Target, ribonuclease VapC from a Geodermatophilaceae bacterium: MTRVLLDANVFLHAIGSDAVLRPACRRVLSMVEAGELVGEASALIVDEIVHVRNRRLGDRQQAVADGTAAAALCLLHPVAQEDVEAAMGLFVEAPRLQMRDAIHAAVARRYGLSVVLSRDRGFDGIPGLRRVDPADVEAIAALVAGSG

Starting antibody Fv: VH: QVQLQQSDAELVKPGASVKISCKASGYTYTNLAMHWAKQKPEQGLEWIGYIIPGTGIAKYNEKFKGKATLTADKSSSTAYMQLNSLTSEDSAVYFCKRGGMSHWGQGTTLTVSS VL: DIQMTQSPASLSVSVGETVTITCRASENSDYLLAWYQQKQGKSPQLLVYAGDNLADGVPSRFSGSGSGTQYSLKINSLQSEDFGSYYCQHGFFSPSTFGGGTRLEIK

Predicted structure:
């Protein structure tokens, strides 16, 4: 089955209000839930989800519930010191890449992932990783077809 | 190979409690949710809730709060569902299902009879 | 919680017929809808996920369709092994809910 790194924004869009990204990210997460893709992520996505949801809602319990739902759906990988060190190198070399995303990329590479599902073009050009936009129906279908 | 093995059928008296197990084998990721569902004879499926074995965090269908308690043994990849204050309405087949994969346990038949 | 209304509750049909089962969500499901087949005495098996995607190994005579609040499962040219029960499920970001089921019986 095709293994993919999930960006925190895939989950955030799935519970957000964007008329295009909400259904697109929900479809992708349904594929992960069904086992048609292996959804993986760094543990840092839980921190990002809880942070954003708490800011937006002002409800700590609901923010944790949202982060818990993301954790329940995918395989979480620890963030080690070596990932942060590798991420700092990626961050220096890729001016469009945010540091949090650099950590996600470093974890993906250490665990042998070659595909990241993200709308953030900052992931473009990272050696060993291919960004697939969760709204790109054809590209997503190709990932699922390769997982059988 | 991932397998979900549930405990054997139970015959119990009204008012008792029962604990049903679901052991995952073949691989152990403790952050993946274990879901539970109920199916009464000749009726549909009802979702009970899930537990995340590594953290012990559980979420319940409101209908089953107080009836079902979900737990997990972090080291053995085994999830448990305890059903309390049993009545004949609790007689059903109970299934576990692993999150992130479309795998179901074989079901555990519970019969509550005097 | 989202409510799932599934119809019909039962159908009596012959091999070779085409069957359509429907599921209405009380609010927009946005493709968080799956279809399961359950043969008597067995565990449910995934047929369709994300509203319209066939699970691996499912025959092409099955298809899912729909969006928003209305979804359908279609079985073209029914085979003898297709008899059993069918359920829709709204999932992800609990609570998950099942439709009431459709029992498909041989005529």
């Amino acid at each position: 089955m095709t293994r993919v790194l999930l960006d925190a924004n895939v989950f955030l869009h799935a519970i957000g209000s964007d008329a295009v990204l909400r259904p697109a990210c929900r479809r992708v997460l349904s594929m992960v839930e069904a086992g048609e893709l292996v959804g993986e992520a760094s543990a840092l996505i839980v921190d990002e989800i809880v942070h954003v949801r708490n800011r937006r809602l002002g409800d700590r319990q609901q923010a944790v519930a949202d982060g818990t739902a993301a954790a329940a759906l995918c395989l979480l990988h620890p963030v080690a010191q070596e990932d942060v060190e590798a991420a700092m190198g990626l961050f220096v070399e890729a001016p469009r890449l945010q540091m949090r995303d650099a950590i996600h990329a470093a974890v993906a590479r250490r665990y042998g992932l070659s595909v990241v599902l993200s709308r953030d073009r900052g992931f473009d050009g990272i050696p060993g990783l291919r960004r697939v936009d969760p709204a790109d129906v054809e590209a997503i279908a190709a990932l699922v077809a390769g997982s059988g | 190979q991932v397998q979900l093995q549930q405990s054997d059928a139970e015959l119990v008296k009204p008012g008792a409690s029962v604990k049903i197990s679901c052991k995952a084998s073949g691989y152990t990721y403790t952050n993946l949710a274990m879901h539970w569902a109920k199916q009464k004879p000749e009726q549909g499926l009802e979702w009970i809730g899930y537990i995340i074995p590594g953290t012990g965090i559980a979420k319940y269908n409101e209908k089953f709060k107080g009836k079902a308690t979900l737990t997990a043994d972090k080291s053995s990849s085994t999830a448990y569902m305890q059903l309390n204050s049993l009545t004949s309405e609790d007689s059903a087949v109970y299934f576990c299902k692993r999150g992130g994969m479309s795998h179901w346990g074989q079901g555990t038949t519970l019969t509550v009879s005097s | 919680d989202i409510q799932m209304t599934q119809s019909p509750a039962s159908l009596s049909v012959s091999v070779g017929e085409t069957v359509t089962i429907t599921c209405r969500a009380s609010e927009n499901s946005d493709y968080l809808l799956a279809w399961y087949q359950q043969k008597q005495g067995k565990s449910p098996q995934l047929l369709v996920y994300a509203g319209d995607n066939l699970a691996d190994g499912v025959p092409s005579r099955f298809s899912g369709s729909g969006s928003g609040t209305q979804y359908s499962l279609k079985i073209n040219s029914l085979q003898s092994e297709d008899f059993g029960s069918y359920y829709c499920q709204h999932g992800f970001f609990s609570p998950s809910t099942f439709g009431g089921g459709t029992r498909l019986e041989i005529k």

The site is mainly helical. It includes Ala14 and Ile15, much of the stretch from Arg22 to Glu36, and a segment from Thr68 to His77 that ends in a strand. Binder residues are marked HC (heavy chain) or LC (light chain) and numbered sequentially along each chain; unmarked residues are the target's. All structures and binding effects here are model predictions, not experimental findings.

The first mutant is LC p.Ser29Gln/p.Phe92Lys. LC Ser29 grazes Arg26, while LC Phe92, in CDR-L3, rests on Leu29 and Leu73. In summary, the prediction is a setback relative to the starting design. The glutamine still only grazes Arg26, and the lysine shifts to Ile15. Trading an aromatic ring for a charge probably suits this nonpolar patch poorly.

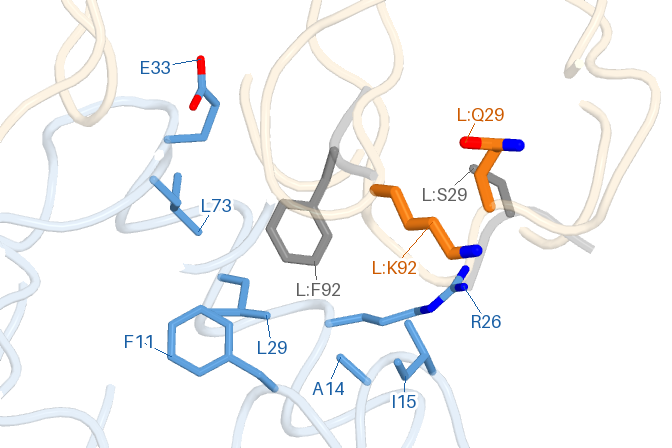
LC p.Ser29Gln/p.Phe92Lys near Ile15, Arg26, Leu29 and Leu73, with old side chains gray, new ones orange and target residues blue. Only one of the repeated predictions is pictured each time, with dashes for its possible hydrogen bonds; the description keeps to bonds found in a majority of the models.

In HC p.Asn31Val with LC p.Phe93Tyr, the original asparagine hydrogen-bonds to the backbone of Ala71 and Cys74 and touches Leu76; the phenylalanine covers Ala14, Ile15 and Ala69. These substitutions likely make a much looser binder. No reliable pose emerges. Valine has no side-chain hydrogen-bonding group and tyrosine brings a hydroxyl to a nonpolar surface, so either could be responsible.

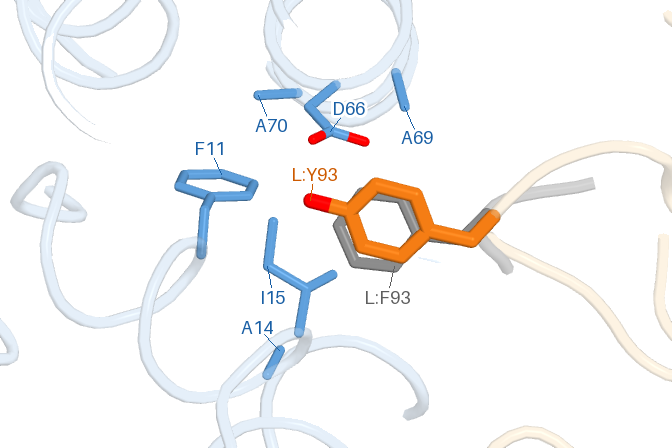
LC p.Phe93Tyr near Ala14, Ile15 and Ala69.

LC p.Asp52Phe/p.Phe93Asp replaces the same phenylalanine and a CDR-L2 aspartate that forms a salt bridge with Arg27. For this mutant, predicted association is strongly disfavored. The model cannot place it confidently. Removing an ion pair and charging a hydrophobic contact are both plausible causes.

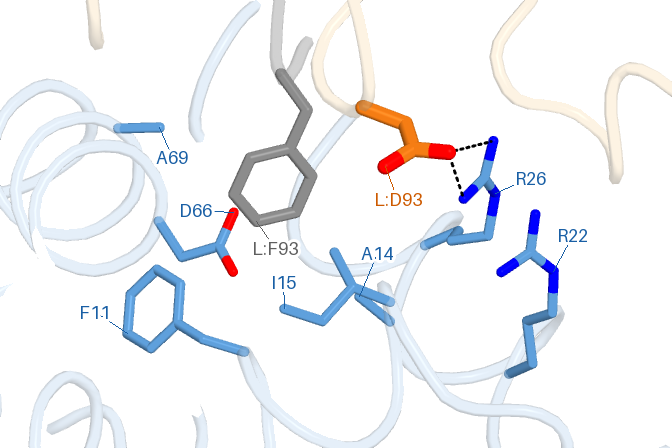
LC p.Phe93Asp near Ala14, Ile15 and Ala69.

Next comes HC p.Ile52Thr/p.Ser102Gly with LC p.Tyr31Met. HC Ile52 packs against Ala72, and HC Ser102 brushes Ala34. LC Tyr31 lies on Pro23 and Arg27, its backbone bonded to Ser30. The bottom line is poorer predicted binding. Threonine only skims Ala72, glycine Glu33, and methionine Arg27 and Ser30, suggesting that the replacements cover too little surface.

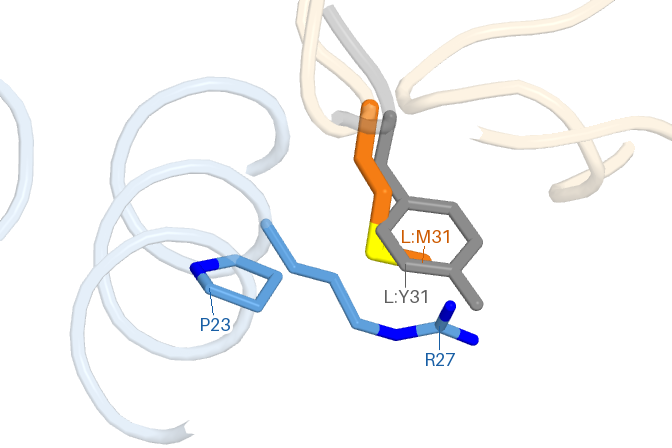
LC p.Tyr31Met beside Pro23 and Arg27.

LC p.Asp30Thr/p.Gly91Glu alters an aspartate that pairs with Arg22 and touches Pro23, and a glycine just within reach of Glu33. The computed result is a setback. Threonine merely grazes Arg26, the new glutamate sits near Glu33, and the bridge from LC Asp52 to Arg27 also goes. Lost attraction and added repulsion apparently outweigh fresh packing on Arg26 and Ser30.

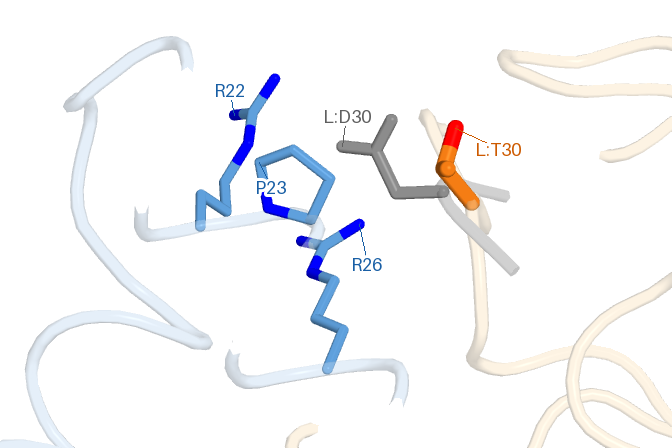
LC p.Asp30Thr near Arg22, Pro23 and Arg26.

HC p.Asn31Ile/p.Leu32Met changes two CDR-H1 neighbors: the asparagine bonded to Ala71 and Cys74, and a leucine lying against Cys74 and Leu75. The pair likely loosens binding, and the pose is uncertain. Like valine, isoleucine cannot offer the amide that the target's backbone seems to favor, although neither is tested alone.

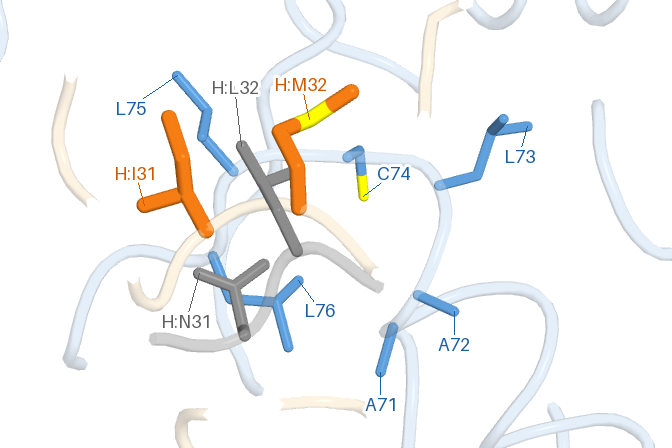
HC p.Asn31Ile/p.Leu32Met, laid onto the earlier design's pose, beside Ala71, Cys74 and Leu75.

In HC p.Ala33Leu/p.Gly100Arg, the original alanine touches Ala72 and shares a backbone hydrogen bond with it. The CDR-H3 glycine lightly contacts Val32, Glu33, Gly35 and Leu73. Modelled association is disfavored relative to the starting design. Leucine keeps the packing but loses the bond, arginine makes no salt bridge with Glu33, and LC Tyr31 loses its bond to Ser30. The added bulk may hold the backbones apart.

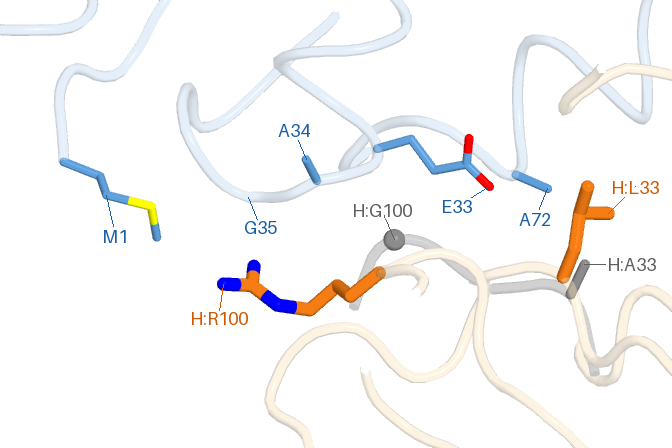
HC p.Ala33Leu/p.Gly100Arg near Glu33 and Ala72, with the old binder laid onto the new pose.

Consider HC p.Thr55Asn/p.Met101Ser with LC p.Ser94Leu. HC Thr55 and LC Ser94 have no lasting target contacts, and HC Met101 only brushes Met1, Glu33, Ala34 and Gly35. The bottom line is improved predicted binding, making this the best design so far. HC Ser101 forms a backbone-to-backbone hydrogen bond with Glu33, LC Leu94 grazes Ile15 and Arg26, and HC Asn55 stays clear. LC Phe93 takes over Leu73 from LC Phe92, which also leaves Leu29. The smaller serine may let CDR-H3 settle closer, but the three substitutions share the credit.

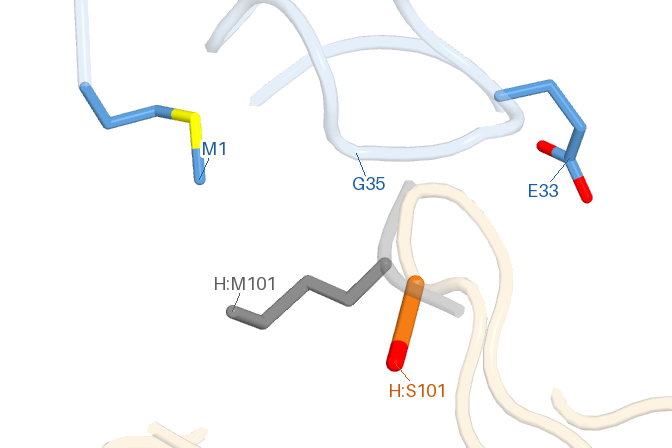
HC p.Met101Ser near Met1, Glu33 and Gly35.

On this new background comes LC p.Ser29Lys/p.Leu33His/p.Tyr49Glu. The serine's backbone now bonds to Arg26, the leucine has no regular target contact, and the framework tyrosine spans Met31, Ala34 and Glu36. The prediction is a large setback, with no dependable pose. Lysine near Arg26 and glutamate near Glu36 could each be repelled, and histidine might disturb the antibody's own packing.

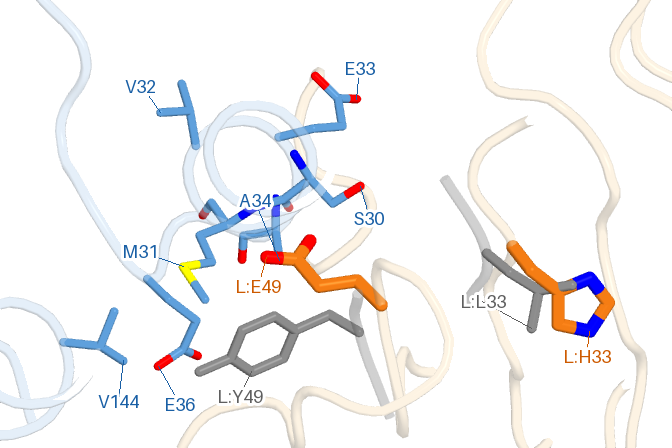
LC p.Leu33His/p.Tyr49Glu, laid onto the earlier design's pose, with Met31, Ala34 and Glu36.

LC p.Phe92Leu/p.Phe93Leu exchanges both CDR-L3 rings. LC Phe92 currently touches Glu33, while LC Phe93 reaches Phe11, Ala14, Ile15, Leu29 and Leu73. The mutant is likely a looser binder than the best design so far. LC Leu92 contacts Leu29 and Leu73, and LC Leu93 contacts Ala69 and Leu73, but neither packs against Phe11, Ala14 or Ile15. Hydrophobicity alone seems insufficient; the reach of a ring may matter.

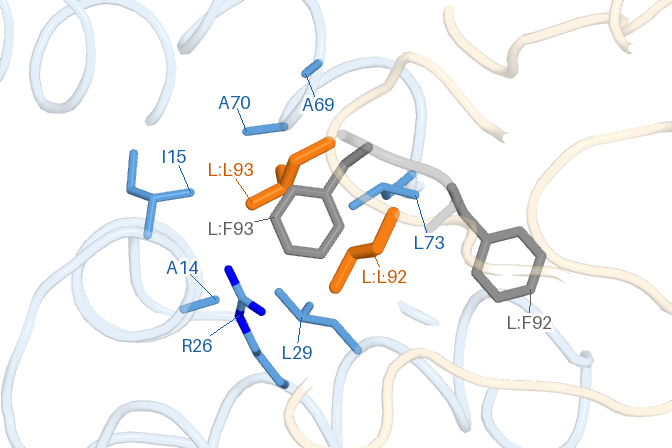
LC p.Phe92Leu/p.Phe93Leu among Ala14, Ile15, Leu29, Ala69 and Leu73.

In HC p.Tyr29Asn/p.Tyr50Thr/p.Ile57Ser, the original residues lie on Leu75, away from the target, and on Thr68, respectively. Predicted association is on par with the best design so far, which is retained. HC Asn29 still touches Leu75 and bonds to the Cys74 backbone, while HC Asn31 lets go of Cys74 and Leu76. The threonine stays clear, and the serine only skims Thr68. One amide appears to stand in for another.

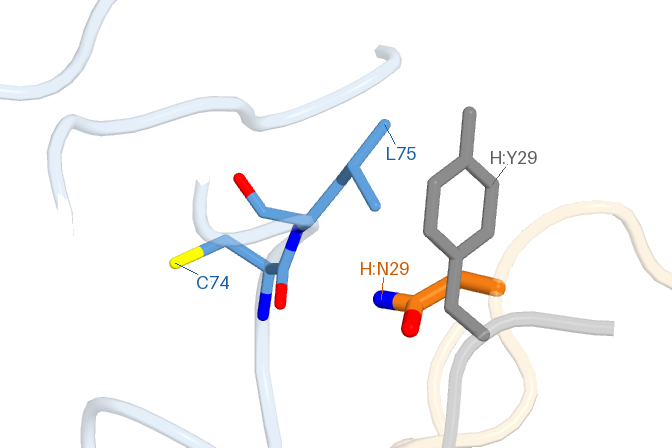
HC p.Tyr29Asn beside Cys74 and Leu75.

HC p.Gly100Ala with LC p.Gly51Val replaces two glycines. The HC residue now bonds to Glu33 through its backbone, and the LC residue has no stable target contact. On balance, computed binding is essentially unaffected, and neither substitution is kept. Alanine packs against Val32 but gives up the Glu33 bonds, valine remains out of contact, and LC Phe93 leaves Phe11. Gains and losses may cancel.

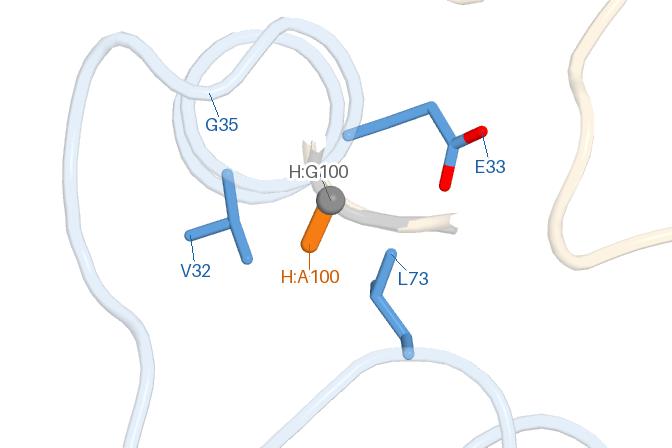
HC p.Gly100Ala near Val32 and Glu33.

In HC p.Gly99Ala with LC p.Ala55Lys, the outgoing residues make only glancing contacts, with Glu33 and Glu36 respectively. The predicted outcome is an improvement, and both substitutions are carried forward. LC Lys55 lies along Glu36, forms a salt bridge with it and bonds to the Ala34 backbone. HC Ala99 grazes Glu33, Ala72 and Leu73, and packing increases elsewhere on Arg27, Leu29 and Leu73. Charge complementarity is an attractive explanation, though the lysine is not tested separately.

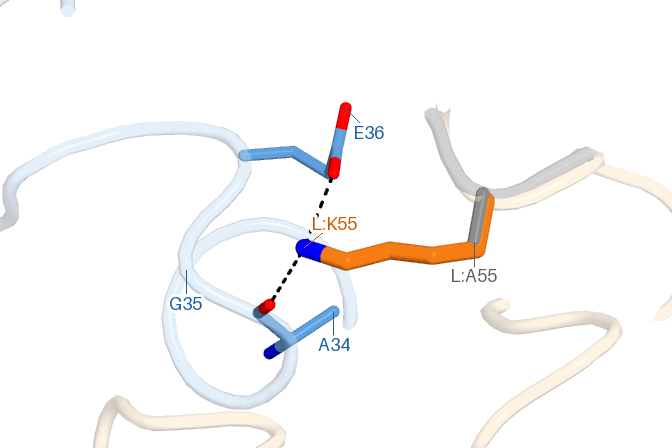
LC p.Ala55Lys beside Ala34, Gly35 and Glu36.

HC p.Gly100Ala returns, this time with LC p.Ser29Ile. The original residues bond through their backbones to Glu33 and Arg26, respectively. The pair likely makes a tighter binder and becomes the best design so far. Both bonds persist. LC Tyr49 gains packing on Ser30 and LC Phe93 on Ala14, while LC Tyr31 loses its Ser30 bond and LC Phe93 leaves Leu73. These contacts do not clearly explain the gain. The same alanine appeared in a neutral mutant, so the isoleucine or the changed background may be responsible.

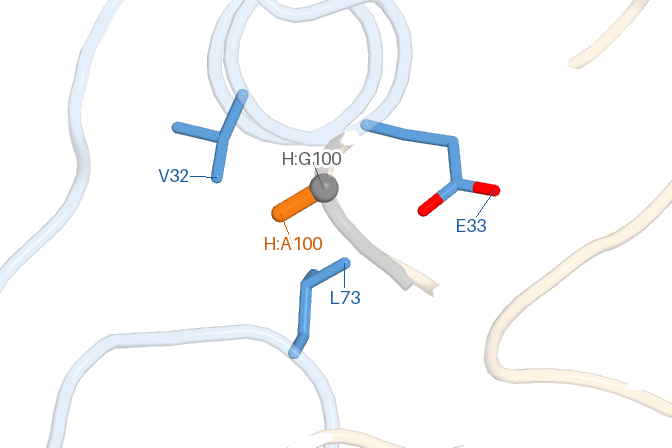
HC p.Gly100Ala near Val32, Glu33 and Leu73.

HC p.Arg98Lys with LC p.Leu32Phe replaces an arginine without persistent target contacts and a leucine resting on Arg26. Predicted association is disfavored relative to the best design so far. The lysine stays clear, while the phenylalanine spreads over Arg26, Leu29, Ser30 and Glu33. However, LC Ile29 loses its Arg26 bond, and packing by LC Tyr49 and LC Lys55 diminishes. The larger ring may win contacts by displacing its neighbors.

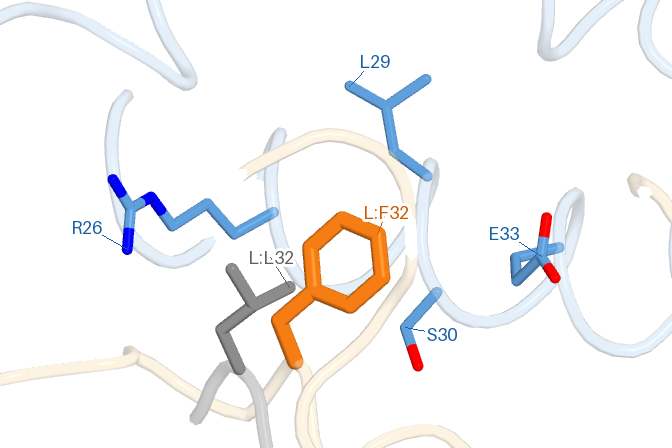
LC p.Leu32Phe beside Arg26, Leu29, Ser30 and Glu33.

Now take HC p.Ala100Pro with LC p.Tyr49Phe/p.Phe93Asn. The alanine's backbone bonds to Glu33, the tyrosine covers Ser30, Met31, Ala34 and Glu36, and the phenylalanine covers Ala14, Ile15 and Leu29. The bottom line is much poorer predicted binding. LC Phe49 preserves the tyrosine's contacts, but LC Asn93 disengages. Proline, which lacks a backbone NH, packs on Glu33 and Leu73 without the hydrogen bond, and HC Ala33 loses its bond to Ala72. The proline and asparagine are therefore the likelier causes.

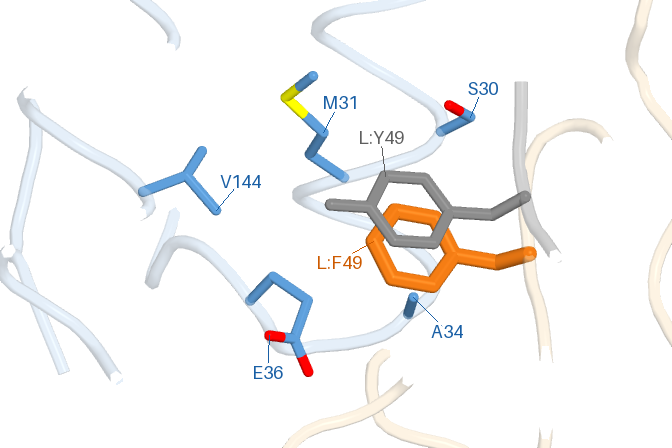
LC p.Tyr49Phe beside Ser30, Met31, Ala34 and Glu36.

The best design overall carries HC p.Thr55Asn/p.Gly99Ala/p.Gly100Ala/p.Met101Ser and LC p.Ser29Ile/p.Ala55Lys/p.Ser94Leu. It is predicted to bind far better than the starting design, and its interface is modelled with confidence.

Its sequence is: VH: QVQLQQSDAELVKPGASVKISCKASGYTYTNLAMHWAKQKPEQGLEWIGYIIPGNGIAKYNEKFKGKATLTADKSSSTAYMQLNSLTSEDSAVYFCKRAASSHWGQGTTLTVSS VL: DIQMTQSPASLSVSVGETVTITCRASENIDYLLAWYQQKQGKSPQLLVYAGDNLKDGVPSRFSGSGSGTQYSLKINSLQSEDFGSYYCQHGFFLPSTFGGGTRLEIK

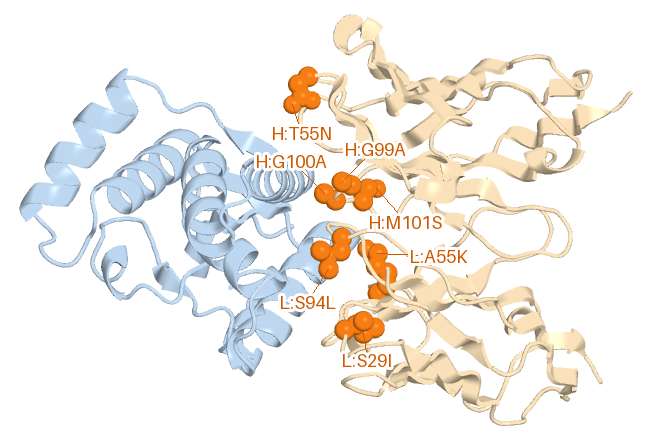
The whole final complex, with the target pale blue, the binder pale orange and side chains that differ from the start as orange spheres.

The predictions favor a binder that covers the target's nonpolar patch (Ala14, Ile15, Leu29 and Leu73) with phenylalanines at LC 92 and 93. Aromatic rings at LC 31 and 49 suit the surfaces around Pro23 and Met31. Charges are best matched locally, with aspartates at LC 30 and 52 for Arg22 and Arg27, and lysines at LC 55 and HC 97 for Glu36 and Glu33. Small residues at HC 33, 100 and 101 accompany backbone hydrogen bonds to Ala72 and Glu33, while an asparagine at HC 31 engages the backbone of Ala71 and Cys74.

The models argue against polar or smaller replacements for the CDR-L3 rings, acidic groups near Glu33 or Glu36, extra bulk at HC 33 or LC 32, and arginine or proline at HC 100. Because every mutant combines substitutions, these preferences remain inferences about the individual positions.